# Designing a minibinder for a helical site on a Mannheimia protein

A binder at this site had to cover an extended helical surface where leucine, methionine and valine lay among lysine, arginine and acidic side chains, burying the nonpolar groups without stranding the charged ones. The target was the viral A-type inclusion protein from Mannheimia, possibly a single domain of it. All structures and binding effects described here were computed from modelled interfaces, and none was measured.

Target sequence: MLLKQFNETLGQEFHANARNTRLKTDSLIKNSAEREVTKQDMELASQYMNELKGNLDKMVLELNNLKLKHPLALDLREDLNEMYHLMYKMLEIVNNALYLKYQGIELSKERKKEMDNEMASIKQQIQNKMSAVKYSAEELAREANTK

Starting 66-residue binder: MSRRRRRDDDDDDDDLRLLRRFRRGIDEPILGARFLELAFANIFEDDVEARRRLVRRIRRIMRRLR

Backbone model:
Amino acid sequence: MLLKQFNETLGQEFHANARNTRLKTDSLIKNSAEREVTKQDMELASQYMNELKGNLDKMVLELNNLKLKHPLALDLREDLNEMYHLMYKMLEIVNNALYLKYQGIELSKERKKEMDNEMASIKQQIQNKMSAVKYSAEELAREANTK
Amino acid sequence: MSRRRRRDDDDDDDDLRLLRRFRRGIDEPILGARFLELAFANIFEDDVEARRRLVRRIRRIMRRLR
Repeated sequence: MLLKQFNETLGQEFHANARNTRLKTDSLIKNSAEREVTKQDMELASQYMNELKGNLDKMVLELNNLKLKHPLALDLREDLNEMYHLMYKMLEIVNNALYLKYQGIELSKERKKEMDNEMASIKQQIQNKMSAVKYSAEELAREANTK
Repeated sequence: MSRRRRRDDDDDDDDLRLLRRFRRGIDEPILGARFLELAFANIFEDDVEARRRLVRRIRRIMRRLR
């Protein structure tokens, strides 16, 4: 596996892509506070979400192509796959929201609150999973160091 | 052959690659999830002041993703 492909999934390539689209993304975000978001704005937001999904797809593929042997590395991969599944769920919810807004469909206050709570719950699950992953990674690092 | 056991390094390299990959990007999933949470909240927020607060938080997260 080439080092560049590996870094595309970890943030270096994500940061480069974010920089390349930052002005468009930043302008879109600023405009959403000041004016009604146009259909073109929502199409651009959807394109950005699809780029994030594509990067996530690459990360998942590369993760699962690794030839892992250590039990803690296998556990780490399983935890990361579960965490990425949660991120896919969040991406899908945002994409569906963009689609509804594009179609002019509004959510009731009750439904919006339910969805906000679902997003917060998924975010909390990701945070909890990352804490467990961090513990496993620290243990693997100790064993790789001498023991 | 003194270097023959570098095959252990090849197998261990994937385990260590995963560890190094994870350590470099440990904050990215958390920041990404936070961004997505706020992006959803912003899409259906009708109140101008609430939208302005959400926008400031999103832009702060985007700077950290740099």

The starting binder laid its second helix along the target, with the third helix alongside. Each trial edited the template, meaning the best binder up to that point, and was compared with it.

## 1. I43→V

I43→V weakened the modelled interaction. Valine, on the binder's second helix, still met target A97, L98 and K101, as isoleucine had. Being one carbon smaller, it may have filled the space less well, although the unchanged partners did not explain the loss. The template kept isoleucine.

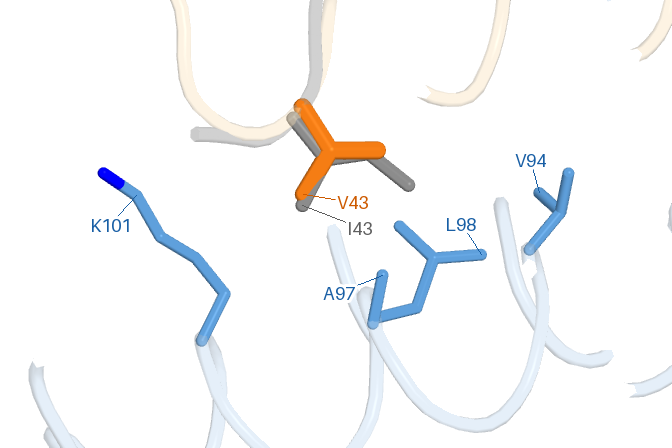
I43→V beside target V94, A97, L98 and K101, with the old side chain gray, the new one orange and target residues blue. Each close-up shows one of several predicted models, with close polar atoms joined by dashes; some don't hold up in repeat predictions, and the text doesn't count them.

## 2. F22→M

With F22→M, predicted binding was about the same, and the edit was not kept. The second-helix phenylalanine had rested against target L80, M130, V133, K134 and A137. Methionine retained L80 and V133 and reached L76, while binder D11 lost its salt bridge to target K69. A flexible hydrophobic chain apparently could stand in for the ring.

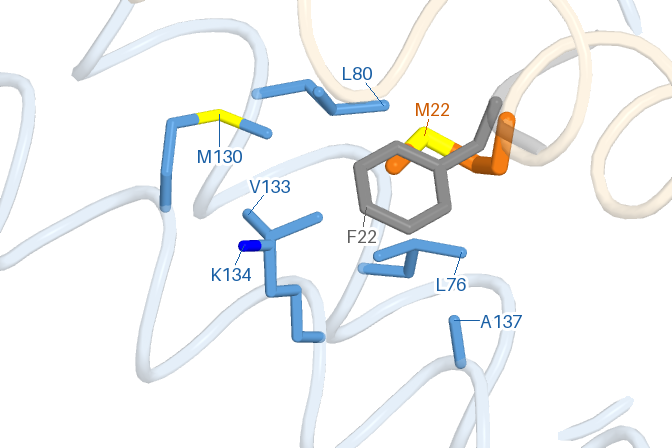
F22→M among target L76, L80, M130, V133 and A137.

## 3. L36→T/I43→L/I58→T

L36→T/I43→L/I58→T was predicted to destabilize the complex severely and was dropped. On the second helix, L36 had covered target M90, L91 and V94, and I43 the patch around L98. On the third, I58 had touched target I29. Threonine is smaller, more polar and less favorable in helices than either residue it replaced, but the variant had no reliable placement, and no single edit could be blamed.

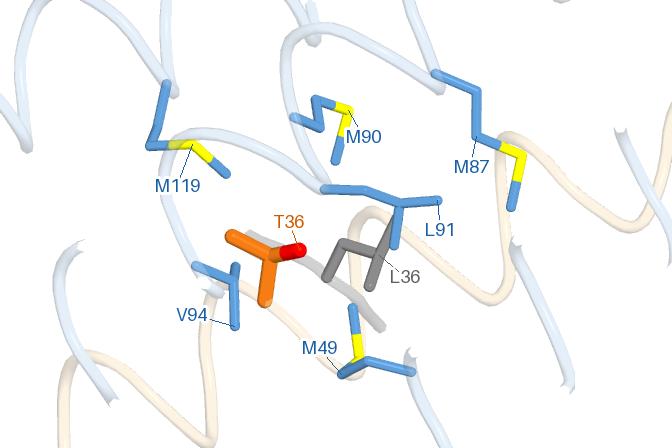
L36→T near target M87, M90, L91 and V94.

## 4. V48→L/R59→N/L65→T

Predicted binding was much weaker after V48→L/R59→N/L65→T, all on the third helix, so the template stood. L48 made fuller contact with target A33, and T65 only grazed target R19 and R22. N59 hydrogen-bonded to target K30, but gave up arginine's salt bridge to D26 and its packing on I29. Losing that bridge may have mattered, though the edits were not separated and binder F35 also left target Y48 and M49.

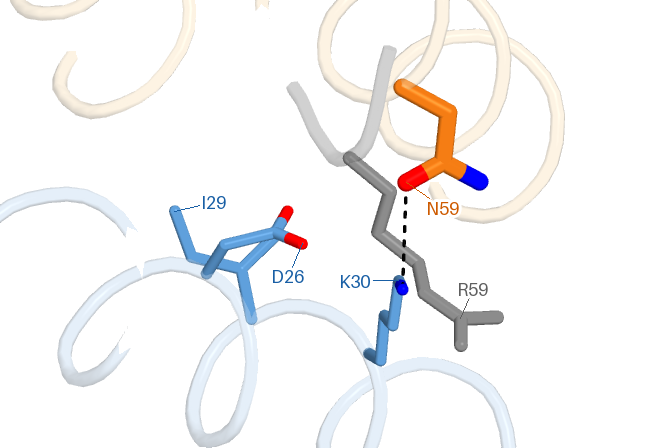
R59→N facing target D26, I29 and K30.

## 5. A33→V

A33→V made the modelled interaction far weaker and was discarded. This second-helix alanine had nestled against target M90, K123 and I126, whereas the valine variant could not be placed with confidence. The likely reading was that the helices approached too closely here for a branched side chain.

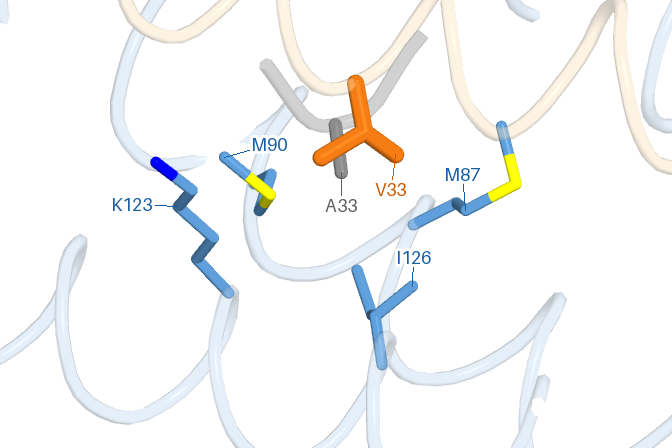
A33→V beside target M87, M90, K123 and I126.

## 6. L36→N

L36→N was predicted to stabilize the complex and became the template. Leucine had packed against target M90, L91 and V94. Asparagine kept M90 and added a hydrogen bond to target R22, suggesting that an amide suited this border between nonpolar and charged surface.

The change reached further along the helix. The backbone of binder G25 bonded to target H15, and binder E28 met target A18, while binder D14, D15 and L18 lost contacts with target residues 67 to 69. The gain may therefore have owed something to a reseated helix.

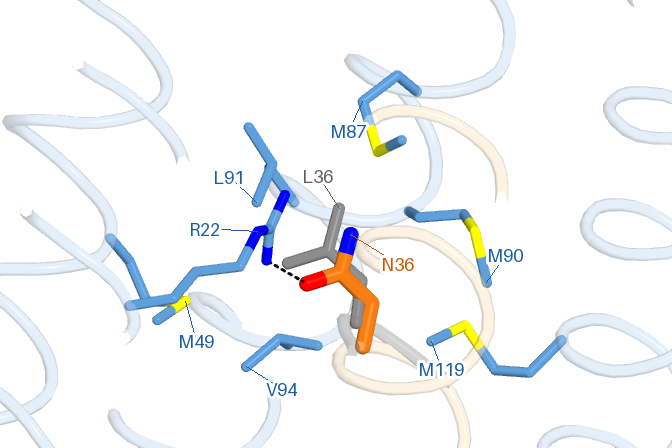
L36→N with target R22, M90, L91 and V94.

## 7. M1→S

M1→S left predicted binding much weaker and was not adopted. Neither residue at the binder's N-terminal loop touched the target consistently. Far away, binder V55 lost target A33 and binder R66 lost target L23, but the contacts did not explain how this edit had such an effect.

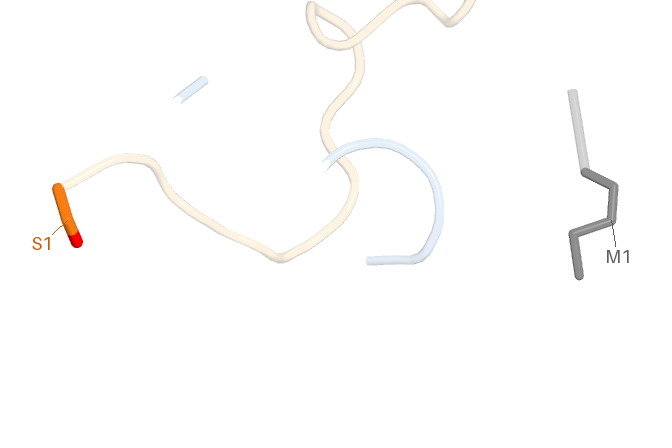
M1→S, with the old binder laid onto the new pose and no target residue near enough to draw.

## 8. A33→V

On the template carrying N36, A33→V was again predicted to destabilize the complex greatly. Alanine still sat against target M90, K123 and I126, and valine again left the binding position uncertain. The repeat supported the inference that space here was tight, and alanine stayed.

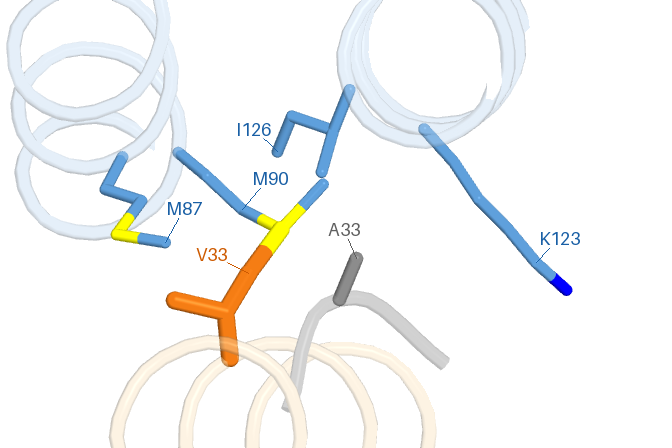
A33→V on the N36 template, near target M90, K123 and I126.

## 9. E28→L/P29→D/I30→D

The modelled interaction became far weaker with E28→L/P29→D/I30→D, which was set aside. In the second helix, E28 had formed a salt bridge with target R22, P29 had touched target H15, M83 and M130, and I30 had also rested on M130. None of the replacements held a lasting contact. Removing a charge partner while putting acids beside methionines plausibly disrupted this stretch, but the individual effects were unresolved.

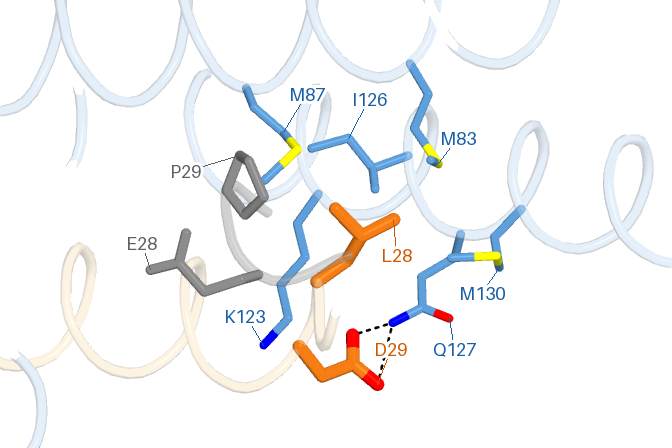
P29→D and E28→L near target M83, M87, I126 and M130, with the old binder laid onto the new pose.

## 10. P29→N/I30→Y/F40→W

P29→N/I30→Y/F40→W sharply weakened predicted binding, leaving the template unchanged. Besides altering the pair against target M130, it enlarged the second-helix ring that had lain among target I93, A97, M115, D116 and M119. Tryptophan or tyrosine may have been too bulky, but without a dependable model of the complex this remained conjecture.

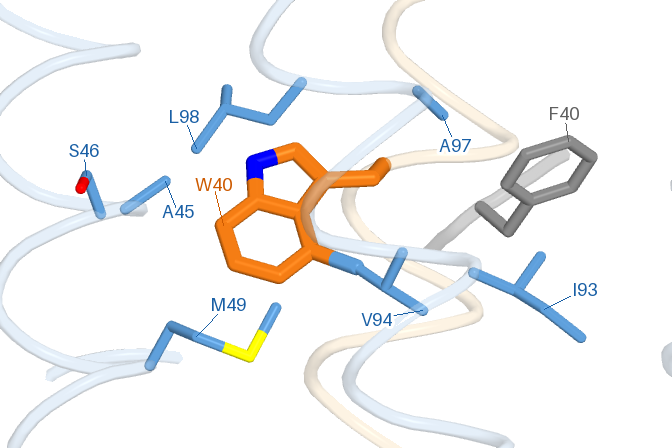
F40→W near target M49, I93, V94 and A97.

## 11. V48→R

V48→R made little difference to the modelled interaction and was not carried forward. Valine had no persistent partner, while arginine reached from the third helix to the backbone of target E34. Binder F22 also met target L10. A peripheral hydrogen bond probably gained little over bonding to water.

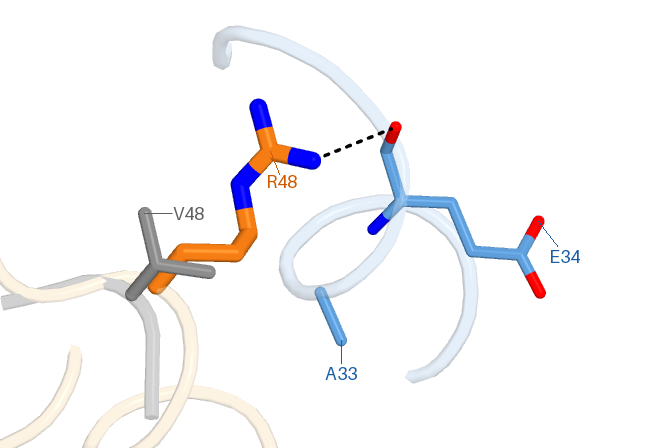
V48→R beside target A33 and E34.

## 12. D12→R/D15→E/P29→S

Much weaker binding was predicted for D12→R/D15→E/P29→S, and it too was dropped. Early in the second helix, D12 had only brushed target N145, while D15 had bonded to the backbone of target M1. The variant reversed one charge, lengthened the other acid and removed the proline ring against target M83 and M130. No trustworthy arrangement emerged to show which change mattered.

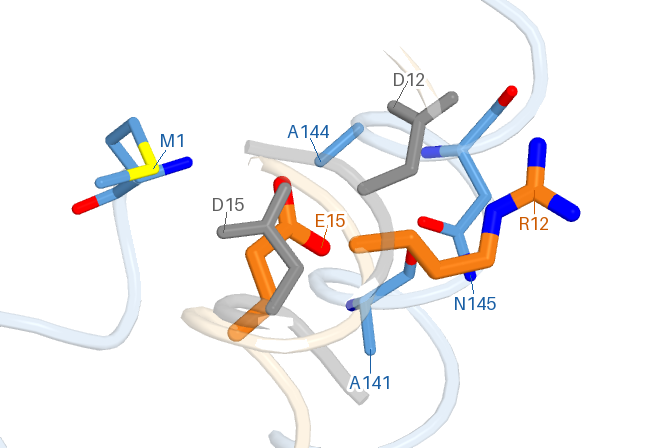
D15→E and D12→R near target M1, A141, A144 and N145, with the variant laid onto the earlier design's pose.

## 13. L18→Q/P29→D/N42→L

L18→Q/P29→D/N42→L strengthened the modelled interaction, and all three second-helix edits entered the template. Q18 preserved leucine's packing on target K4 and backbone bond to N7, and added another hydrogen bond to N7. D29 exchanged proline's packing for hydrogen bonds to target H15 and Y84, while lying against Y84 and M87. L42 gave up a hydrogen bond to target S32 and scarcely touched the surface. Binder E28 switched its salt bridge from target R22 to R19.

The new polar pairings were a plausible source of the gain, though none was isolated. P29→D had also appeared in trial 9, so its value may have depended on keeping binder E28 and I30.

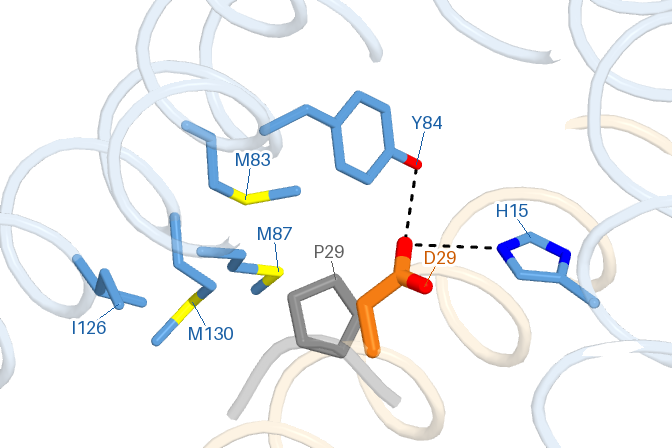
P29→D among target H15, M83, Y84 and M87.

## 14. I43→V

This time I43→V left predicted binding essentially unchanged, and isoleucine was retained. Both side chains again met target A97, L98 and K101. Elsewhere, binder A33 gained target I126, and binder R59 moved away from the like-charged target K30. Such adjustments may have offset the smaller side chain, whose cost seemed to depend on the template.

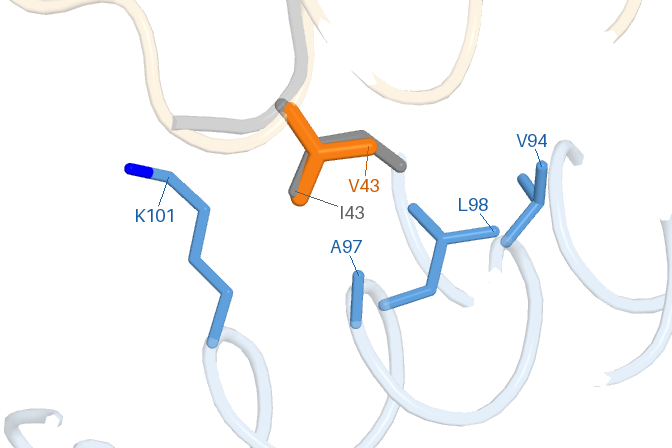
I43→V on the updated template, beside target A97, L98 and K101.

## 15. E37→I

E37→I was predicted to destabilize the complex and was not kept. The second-helix glutamate had formed a salt bridge with target K123, whereas isoleucine packed on target M90 and M119. Binder N36 and the G32 backbone also lost their hydrogen bonds to target R22. The added hydrophobic contact apparently did not repay these polar losses.

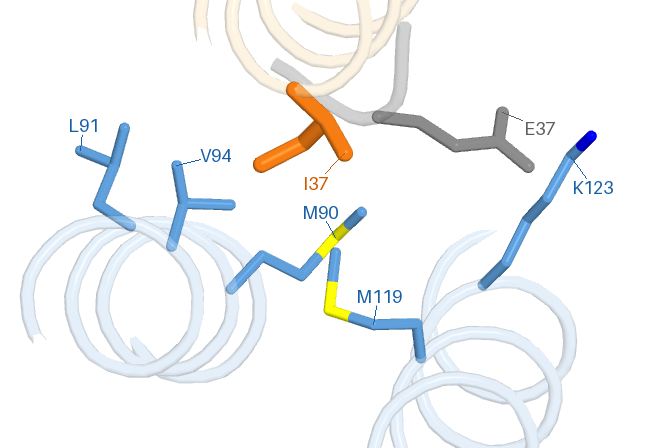
E37→I near target M90, M119 and K123.

## 16. I43→Q

The modelled interaction was far weaker with I43→Q, so isoleucine remained. Packing on target A97, L98 and K101 disappeared, leaving only a backbone hydrogen bond to K101. Binder F44 lost target K112, and binder G32 and N36 again lost their bonds to target R22. Set beside the milder valine results, this suggested that the patch needed a nonpolar partner.

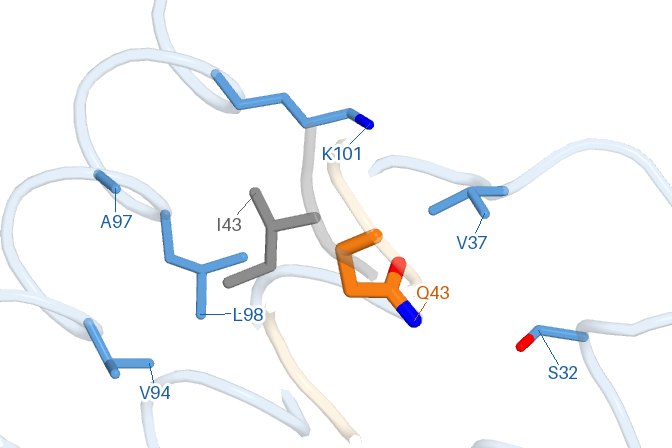
I43→Q beside target V94, A97, L98 and K101.

## 17. F22→Y/D29→Y/F35→Y

F22→Y/D29→Y/F35→Y greatly weakened predicted binding and was discarded. F22 had been enclosed by target L3, F6, L76, L80, V133 and A137, of which tyrosine kept only L3 and V133. Y29 packed more widely but lost the hydrogen bonds to target H15 and Y84. Y35 replaced packing on target R22 and T25 with a hydrogen bond to T25. A hydroxyl in the nonpolar pocket around binder position 22 was one plausible cost, although the edits were not tested apart.

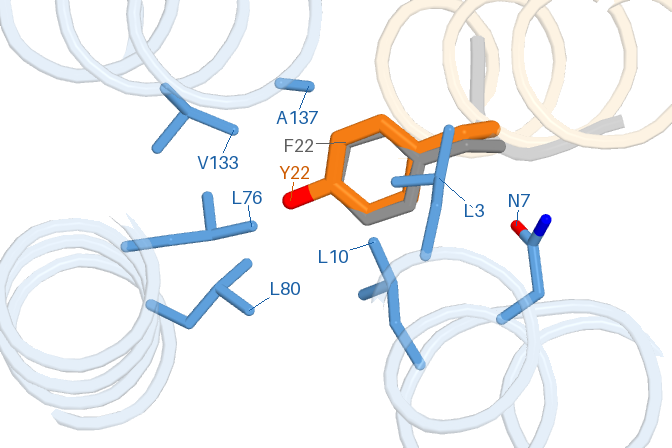
F22→Y among target L3, L76, L80, V133 and A137.

## The resulting design

The best design was the template from trial 13, carrying L18→Q/P29→D/L36→N/N42→L. Its predicted binding was far stronger than that of the starting binder, and its interface was modelled with confidence.

Final binder sequence: MSRRRRRDDDDDDDDLRQLRRFRRGIDEDILGARFNELAFALIFEDDVEARRRLVRRIRRIMRRLR

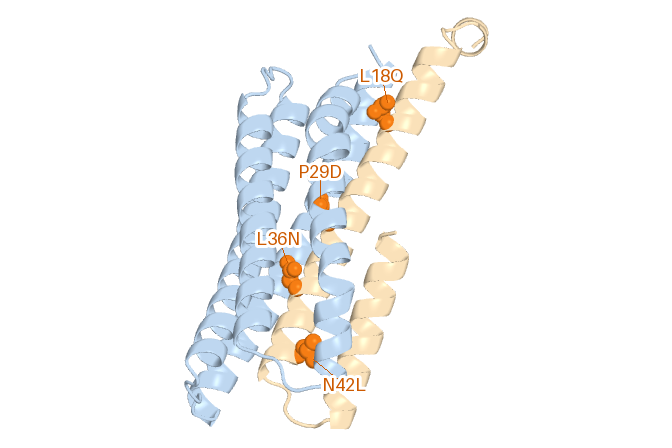
The final complex, with the target pale blue, the binder pale orange and side chains that differ from the start as orange spheres.

## What the target wanted from a binder

The predictions favored a long helix with hydrophobic anchors and well-placed polar groups between them. Binder F22 filled the pocket around target L80 and V133, where methionine was tolerated on the starting template. Binder F40 and F44 covered the surface around target A97 and M115, and position 43 needed a nonpolar side chain against target L98, with isoleucine the safest choice. Position 33 favored a small alanine against target M90.

Among the polar positions, single edits supported binder N36 facing target R22 and binder E37 paired with target K123. Binder Q18 beside target N7 and D29 beside target H15 and Y84 were favored only as part of a combination. The third helix added V55, I58 and M62 against target I29, and R59 opposite target D26, though none was tested alone.

The changes to avoid were valine at binder position 33, glutamine at 43, isoleucine in place of the charge at 37, and the combined tyrosines at 22, 29 and 35. Even residues away from the interface called for care, given the unexplained predicted loss with binder M1→S.